# Mutating a minibinder against 4-carboxymuconolactone decarboxylase

Our target is 4-carboxymuconolactone decarboxylase.

Target sequence: MHDGVKTTVRTGRTGQTTQADVEETRYQRGLRVLSQVDGTAGEQVVAKLAEFAPDFARLLVEFPFGDVYARPQLGLREREIATIAALTAMGTARPQLEVHIAAGLHVGLTREEIMEVIMQMGVYAGFPAALNGIAAAREVFGRHDAAQGEGGA

Starting binder: SDYVEVEAYNGEVSATISGDTVVIGYEDKDGHIFFLRVRADVVKAVVTPEKDGIRVDLKIRYKDADESDDEDNFRYKTVTPDKSNPVVEADLQ

This is the structural model for those sequences.
Amino acid sequence: MHDGVKTTVRTGRTGQTTQADVEETRYQRGLRVLSQVDGTAGEQVVAKLAEFAPDFARLLVEFPFGDVYARPQLGLREREIATIAALTAMGTARPQLEVHIAAGLHVGLTREEIMEVIMQMGVYAGFPAALNGIAAAREVFGRHDAAQGEGGA
Amino acid sequence: SDYVEVEAYNGEVSATISGDTVVIGYEDKDGHIFFLRVRADVVKAVVTPEKDGIRVDLKIRYKDADESDDEDNFRYKTVTPDKSNPVVEADLQ
Repeated sequence: MHDGVKTTVRTGRTGQTTQADVEETRYQRGLRVLSQVDGTAGEQVVAKLAEFAPDFARLLVEFPFGDVYARPQLGLREREIATIAALTAMGTARPQLEVHIAAGLHVGLTREEIMEVIMQMGVYAGFPAALNGIAAAREVFGRHDAAQGEGGA
Repeated sequence: SDYVEVEAYNGEVSATISGDTVVIGYEDKDGHIFFLRVRADVVKAVVTPEKDGIRVDLKIRYKDADESDDEDNFRYKTVTPDKSNPVVEADLQ
């Protein structure tokens, strides 16, 4: 039996709420968009962060995903292209780059498209940054191949 | 199904359908966050907090069921993400 506060959400196949859109909070929108973009890789990062730093995990959900990624003027595929480029060029956030390469695959970028984005950073951030980005992509693609069980023969 | 209904207790919840997969996100009152991805024709989910995690009770329409609301068209499953495994994938087709 449940005596606590109940919330009900209905969601449709096209992302439409089936009743009159009750105003989504930044947090609710952030959770939804995070799942659409990051898949399980990003969900795991947020869940582990919340265990240790829940206030910061809430901000991570609300602002990057709820406020920025949710804006309709740029699609999620294109947002991951921009994010992979930025993290490759920065060169200092390898774990986040790996999460976003996986997110790129999740939103439908091909491995070829991801490699093109990273190689282009050789022009603007130099070859060392691009080579490090290529190493990150190789790691993520290797994990993806292992998870698919192609070696399950 | 064209939509899924998710009831959640004592927390914040989100739900998304992507193809044949339902993704449920939940934050409890202490700030812990859980995600469940279910590959099945989920028509309803109920999320209840527990000591070290959450309980998610699922109502699932059989893959080959007709379109009626006959009780024989549904099966019921429970999945329990917890703090050690807060992101769970379940293939329940």

Every structure and every change in binding here is predicted, not measured.

## Trial 1: V23F and F35Y

If we give the binder V23F and F35Y, it is predicted to bind the target far worse. In the parent, our best design so far, F35 rests against the target's helical residues L31, L34 and E43, while V23 grazes target S35 and E43. The variant cannot be placed with confidence. A new ring and a hydroxyl may crowd this patch, but we cannot separate their effects. We keep the starting design.

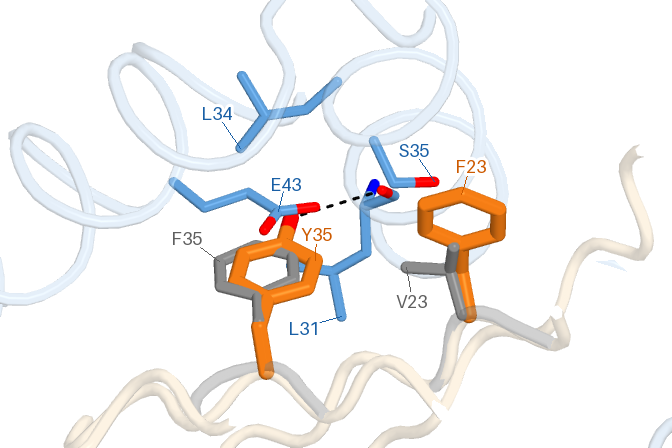
F35Y and V23F, with old side chains gray, new ones orange, and target L31, L34, S35 and E43 blue. Here and below, any dashes link polar atoms that lie close in one sampled model; the description keeps to bonds found in a majority of the models.

## Trial 2: F35A and R37I

Scoring F35A with R37I suggests much poorer predicted binding. Alanine removes the ring that covers the target's leucines. Isoleucine removes an arginine that forms a salt bridge with target E43 and a hydrogen bond to the backbone of target S35. No reliable pose emerges, and either loss could be responsible, so we drop both mutations.

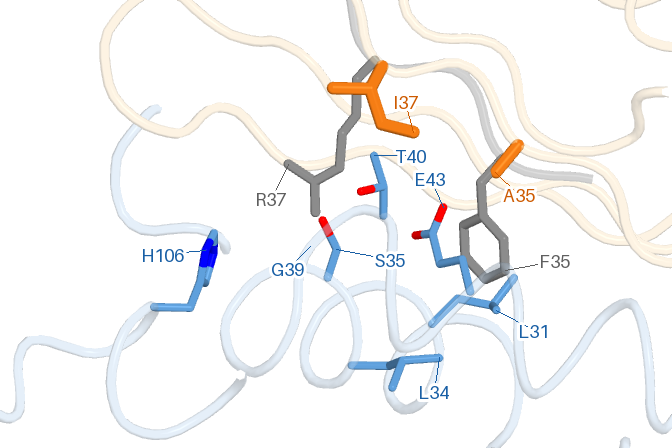
R37I and F35A beside target L31, L34, S35 and E43.

## Trial 3: E7R and N10D

According to the prediction, the variant with E7R and N10D binds about as well as the parent. E7R gives up a salt bridge with target K6. D10 preserves the hydrogen bonds to the backbone of target V5 and adds one to target H2. Perhaps the salt bridge is dispensable, or perhaps the changes cancel. The parent stays.

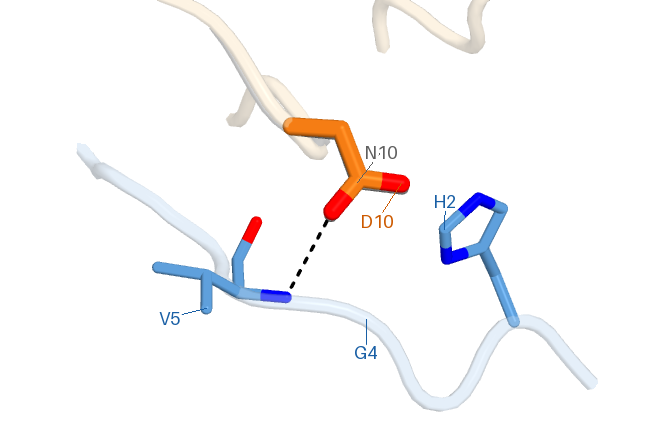
N10D near target H2, G4 and V5.

## Trial 4: E27V, I33W and T48Y

With E27V, I33W and T48Y, the binder is expected to bind far worse. Valine cannot reproduce E27's hydrogen bond to target Y27 or its salt bridge with target R58. Tryptophan may be too large where I33 meets target V46 and A50, and tyrosine replaces a threonine that hydrogen-bonds to target H2. Without a trustworthy model of the variant, these remain guesses. We keep none of the three.

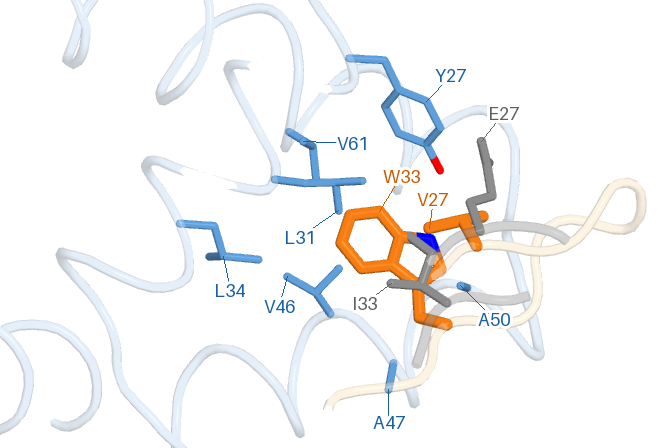
I33W and E27V with target Y27, V46, A47 and A50.

## Trial 5: E7Q, D30W and V87N

Scoring E7Q, D30W and V87N together suggests a large loss of predicted binding. In the parent, E7 pairs with target K6, D30 just reaches target P54, and V87 lies against target T40, E43 and Q44. The variant's placement is uncertain. Losing the same salt bridge is tolerated in trial 3, so we might suspect the bulky tryptophan or the polar asparagine. We discard the set.

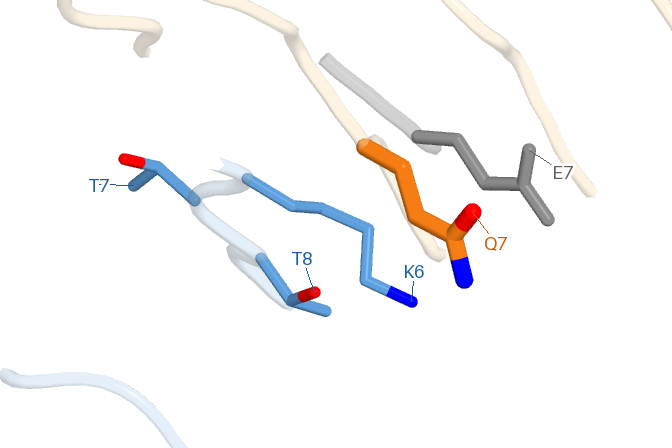
E7Q alongside target K6, T7 and T8.

## Trial 6: T80E

The T80E variant is predicted to bind much like the parent. Neither threonine nor glutamate makes a lasting target contact from this binder loop, which probably explains why the added charge matters little. We retain T80.

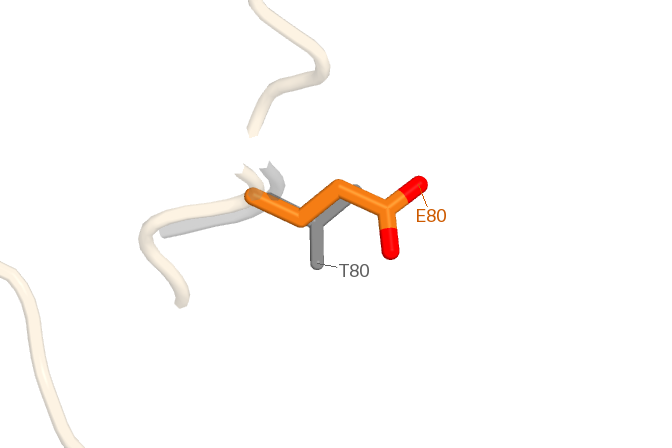
T80E, with no target residue close enough to draw.

## Trial 7: V6S

If we give the binder V6S, it is predicted to bind worse than the parent. This position in the binder's first strand keeps its backbone hydrogen bond with target V9, yet packing is lost between binder E5, V13 and I17 and target R10, V9 and T11, respectively. New contacts with target T7 and T8 apparently do not compensate. Valine favors strands and is more hydrophobic than serine, so it may hold the sheet in shape. V6 stays.

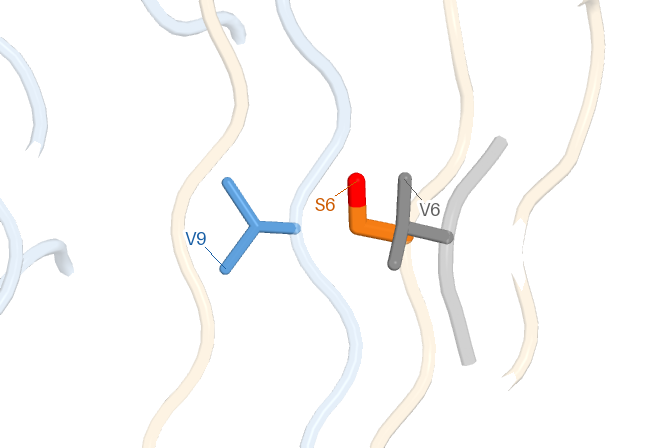
V6S opposite target V9.

## Trial 8: E27M and E67D

Scoring E27M with E67D suggests essentially unchanged predicted binding. Methionine loses glutamate's hydrogen bond to target Y27 and salt bridge with target R58, but lies against both residues. Binder position 67 has no persistent contact either way. Packing by a long side chain may therefore stand in for those polar interactions. We keep the parent.

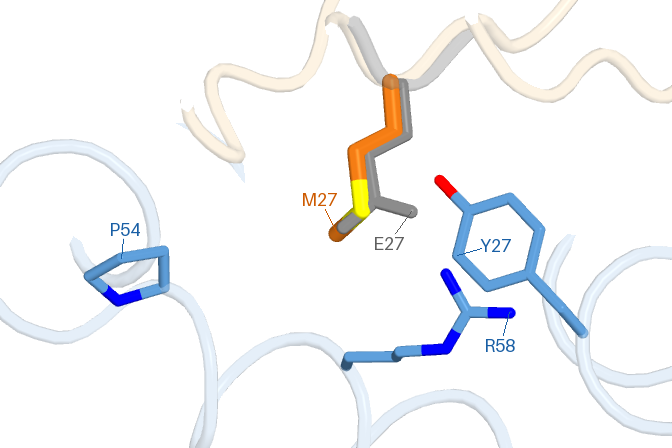
E27M among target Y27, P54 and R58.

## Trial 9: D2T and I17L

According to the prediction, the variant with D2T and I17L binds better than the parent. T2 keeps the backbone hydrogen bond with target R13, and leucine, like isoleucine, sits against target T11, G12 and R13. These contacts do not explain the gain or tell us which mutation supplies it. Both go into the new parent.

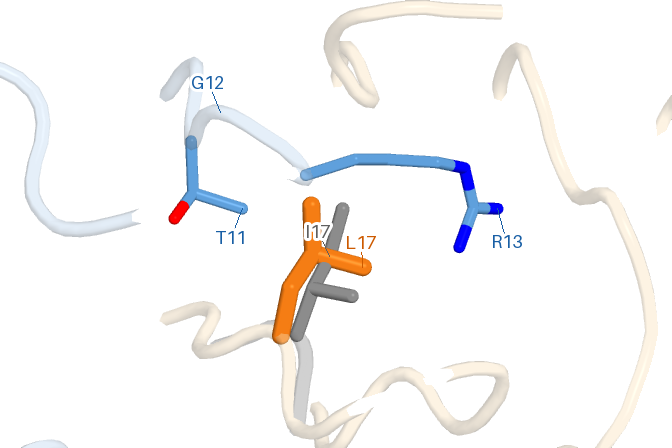
I17L against target T11, G12 and R13.

## Trial 10: Y3Q, Y9G and N10W

If we add Y3Q, Y9G and N10W, binding is expected to be far weaker. Binder position 3 moves from target T11 and G12 to target K6. Positions 9 and 10 travel the other way, from the target's first few residues toward its G12, and the hydrogen bonds to target V5 disappear. This suggests that the strand pairing is rearranged, perhaps through lost aromatic packing, a flexible glycine or tryptophan's bulk. None is carried forward.

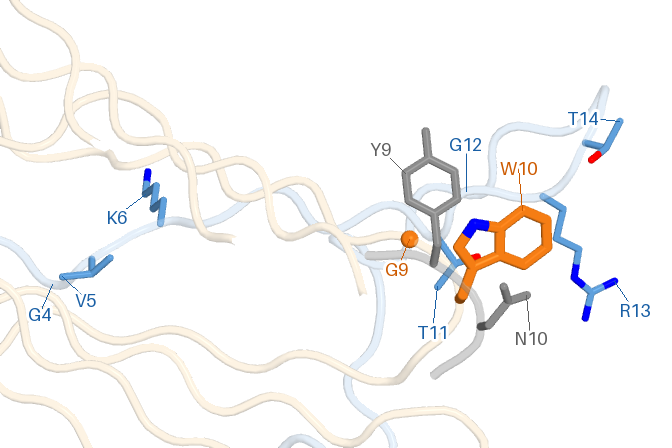
N10W and Y9G with target G4, V5, K6 and G12.

## Trial 11: V4A, V6L and Y9F

Scoring V4A, V6L and Y9F points to much poorer computed binding. A4 loses the backbone hydrogen bond with target T11, while L6 touches target V9 without the former backbone bond. F9 keeps its contact with target H2 but loses target K6. As with V6S, replacing beta-branched valines may unsettle the strand, although no mutation is isolated here. The parent stands.

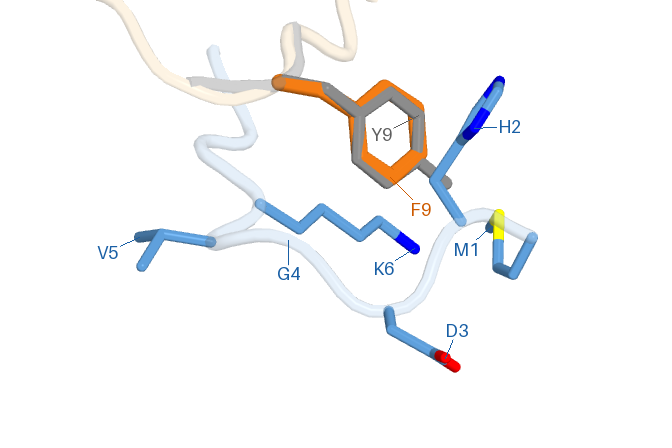
Y9F beside target residues M1 through K6.

## Trial 12: S18D

The S18D variant is predicted to bind better than the parent. Serine, on the binder's second strand, has no consistent target contact, whereas aspartate touches target H106 and hydrogen-bonds to it. A carboxylate is a good acceptor for histidine, and this link plausibly outweighs the packing lost by binder S14 and T16 on target R32 and Q36. We carry S18D forward.

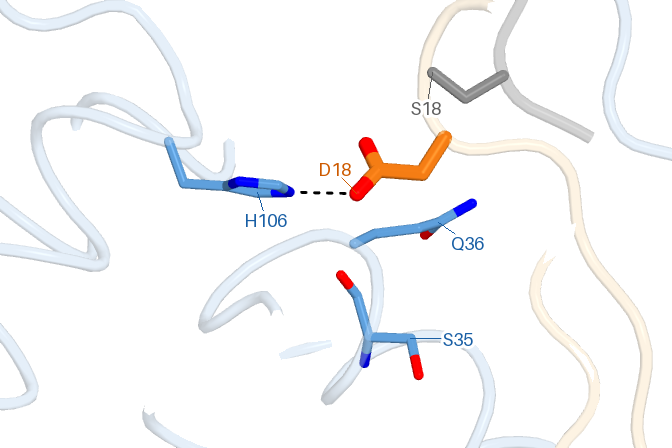
S18D with target S35, Q36 and H106.

## Trial 13: E12D, R37L and V87N

Given E12D, R37L and V87N, the binder is expected to bind far worse. Aspartate shortens a side chain that reaches target Y27 and R58. Leucine cannot make R37's polar links to target S35 and E43, and asparagine changes the surface that V87 offers the same helical region. We have no dependable pose. Positions 37 and 87 each recur in large predicted losses, but never alone. We leave all three behind.

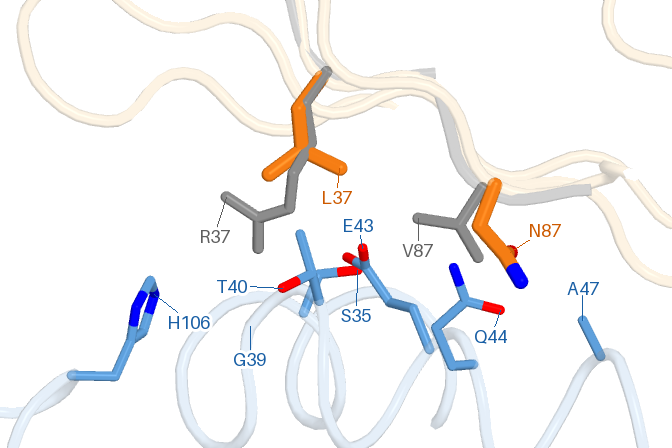
R37L and V87N, laid onto the earlier design's pose, near target S35, T40, E43 and Q44.

## Trial 14: T2D, A15I and G25A

Scoring T2D, A15I and G25A suggests better predicted binding. Position 2 returns to aspartate, keeping its backbone bond with target R13 but losing contact with target T14. Where A15 only skims the target strand, isoleucine packs against its V9, R10 and T11. A25 adds a faint contact with target L31, and binder T16 gains target S35 and Q36. Filling space at position 15 is an appealing explanation, though it is not tested alone. All three enter the parent.

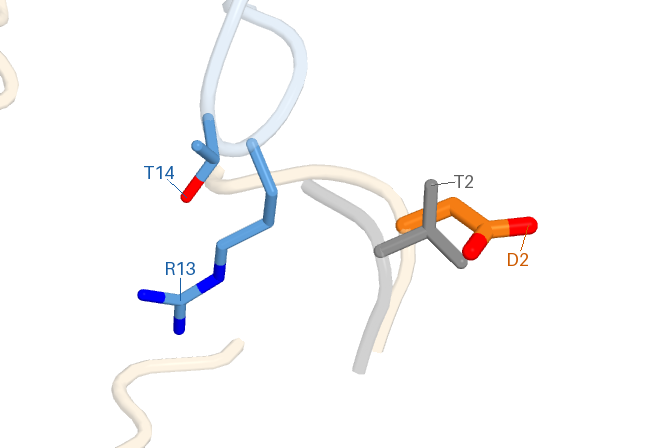
T2D next to target R13 and T14.

## Trial 15: S1R

According to the prediction, the S1R variant binds about as well as the parent. Both side chains merely brush target R13, and binder T16 loses its contact with target S35. At the tip of the chain, arginine appears to find no useful partner. We keep S1.

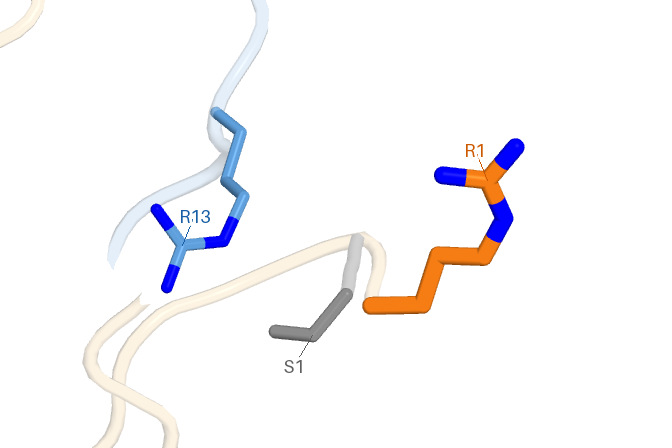
S1R near target R13.

## Trial 16: F35E

If the binder is given F35E, it is predicted to bind far worse. The parent's ring nestles against target L31, L34, E43 and V46, and the variant has no convincing placement. Glutamate would put a negative charge on a largely hydrophobic patch, beside another acid. This single mutation shows that position 35 matters in its own right, and we keep F35.

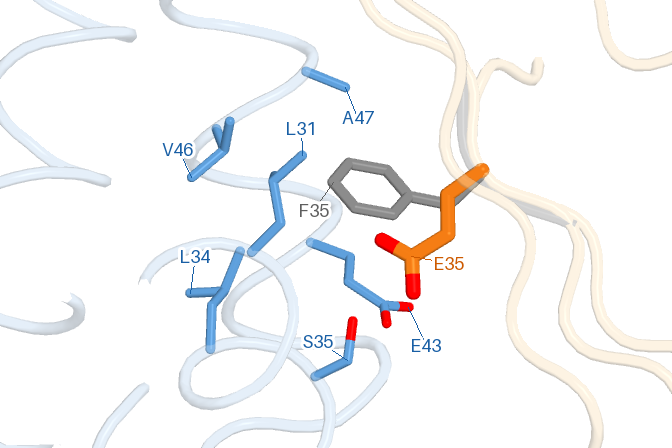
F35E, laid onto the earlier design's pose, among target L31, L34, E43 and V46.

## Trial 17: A8Y, N10Q and V87T

Scoring A8Y, N10Q and V87T suggests poorer modelled binding. Position 8 switches its backbone partner from target T7 to target V5, while Q10 loses the hold that N10 has on that valine. T87 gains a hydrogen bond to target Q44 but leaves target T40. Disturbed strand pairing is a plausible cause, though we cannot assign it to one mutation. The parent is unchanged.

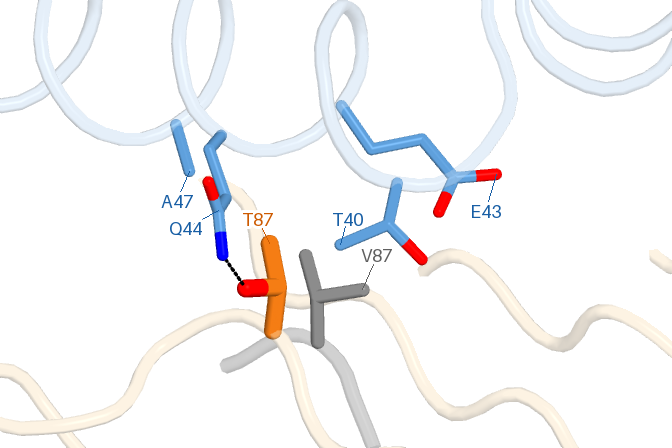
V87T beside target T40, E43, Q44 and A47.

## Trial 18: I33L

The I33L variant is predicted to bind much as the parent does. Leucine rests on target A50 just as isoleucine does, although binder F35 loses contact with target V46. This site seems to accept either branching pattern at this size. We retain I33.

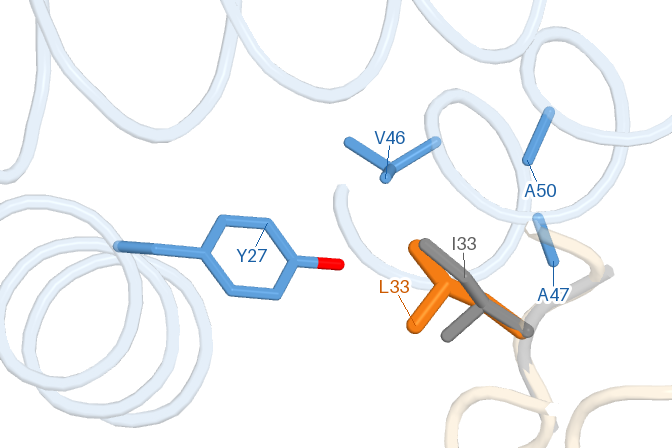
I33L with target Y27, V46, A47 and A50.

## The design with A15I, I17L, S18D and G25A

Our best design comes from trial 14 and is predicted to bind far better than the start, with a confidently modelled interface. Because position 2 reverts, its net mutations are A15I, I17L, S18D and G25A.

Final binder: SDYVEVEAYNGEVSITLDGDTVVIAYEDKDGHIFFLRVRADVVKAVVTPEKDGIRVDLKIRYKDADESDDEDNFRYKTVTPDKSNPVVEADLQ

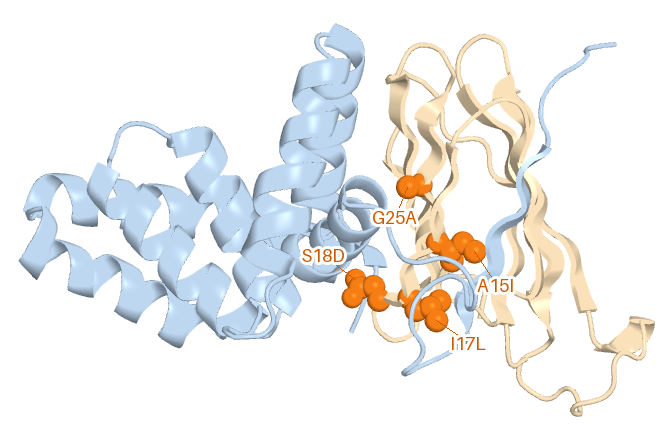
The final complex, with the target pale blue, the binder pale orange, and side chains that differ from the start as orange spheres.

## What this target wants from a binder

First, the predictions favor a well-aligned strand. Binder D2, V4, V6, A8 and N10 pair through their backbones with target R13, T11, V9, T7 and V5. Side chains still matter here: valine is preferred to serine at position 6, and aspartate at position 10 preserves the pairing that variants carrying glutamine or tryptophan lose.

Next to that strand, they favor aspartate at binder position 18 to reach target H106. Hydrophobic I15 and L17 against the target's strand and following loop, along with the small A25, also belong to favored combinations, though their individual shares are unknown.

On the target's helices, they favor binder F35 over target L31, L34 and V46, with isoleucine or leucine at binder position 33. The best design also keeps R37 paired with target E43, E12 paired with target R58, and V87 against target T40, E43 and Q44, although the evidence for these comes from combined mutations. Binder position 27 seems to accept glutamate or methionine.

The predictions argue against putting an acid at position 35 or weakening the first strand, and more tentatively against crowding the helical face with larger aromatics. New charges without a partner, as at binder positions 1 and 80, bring no expected gain in binding.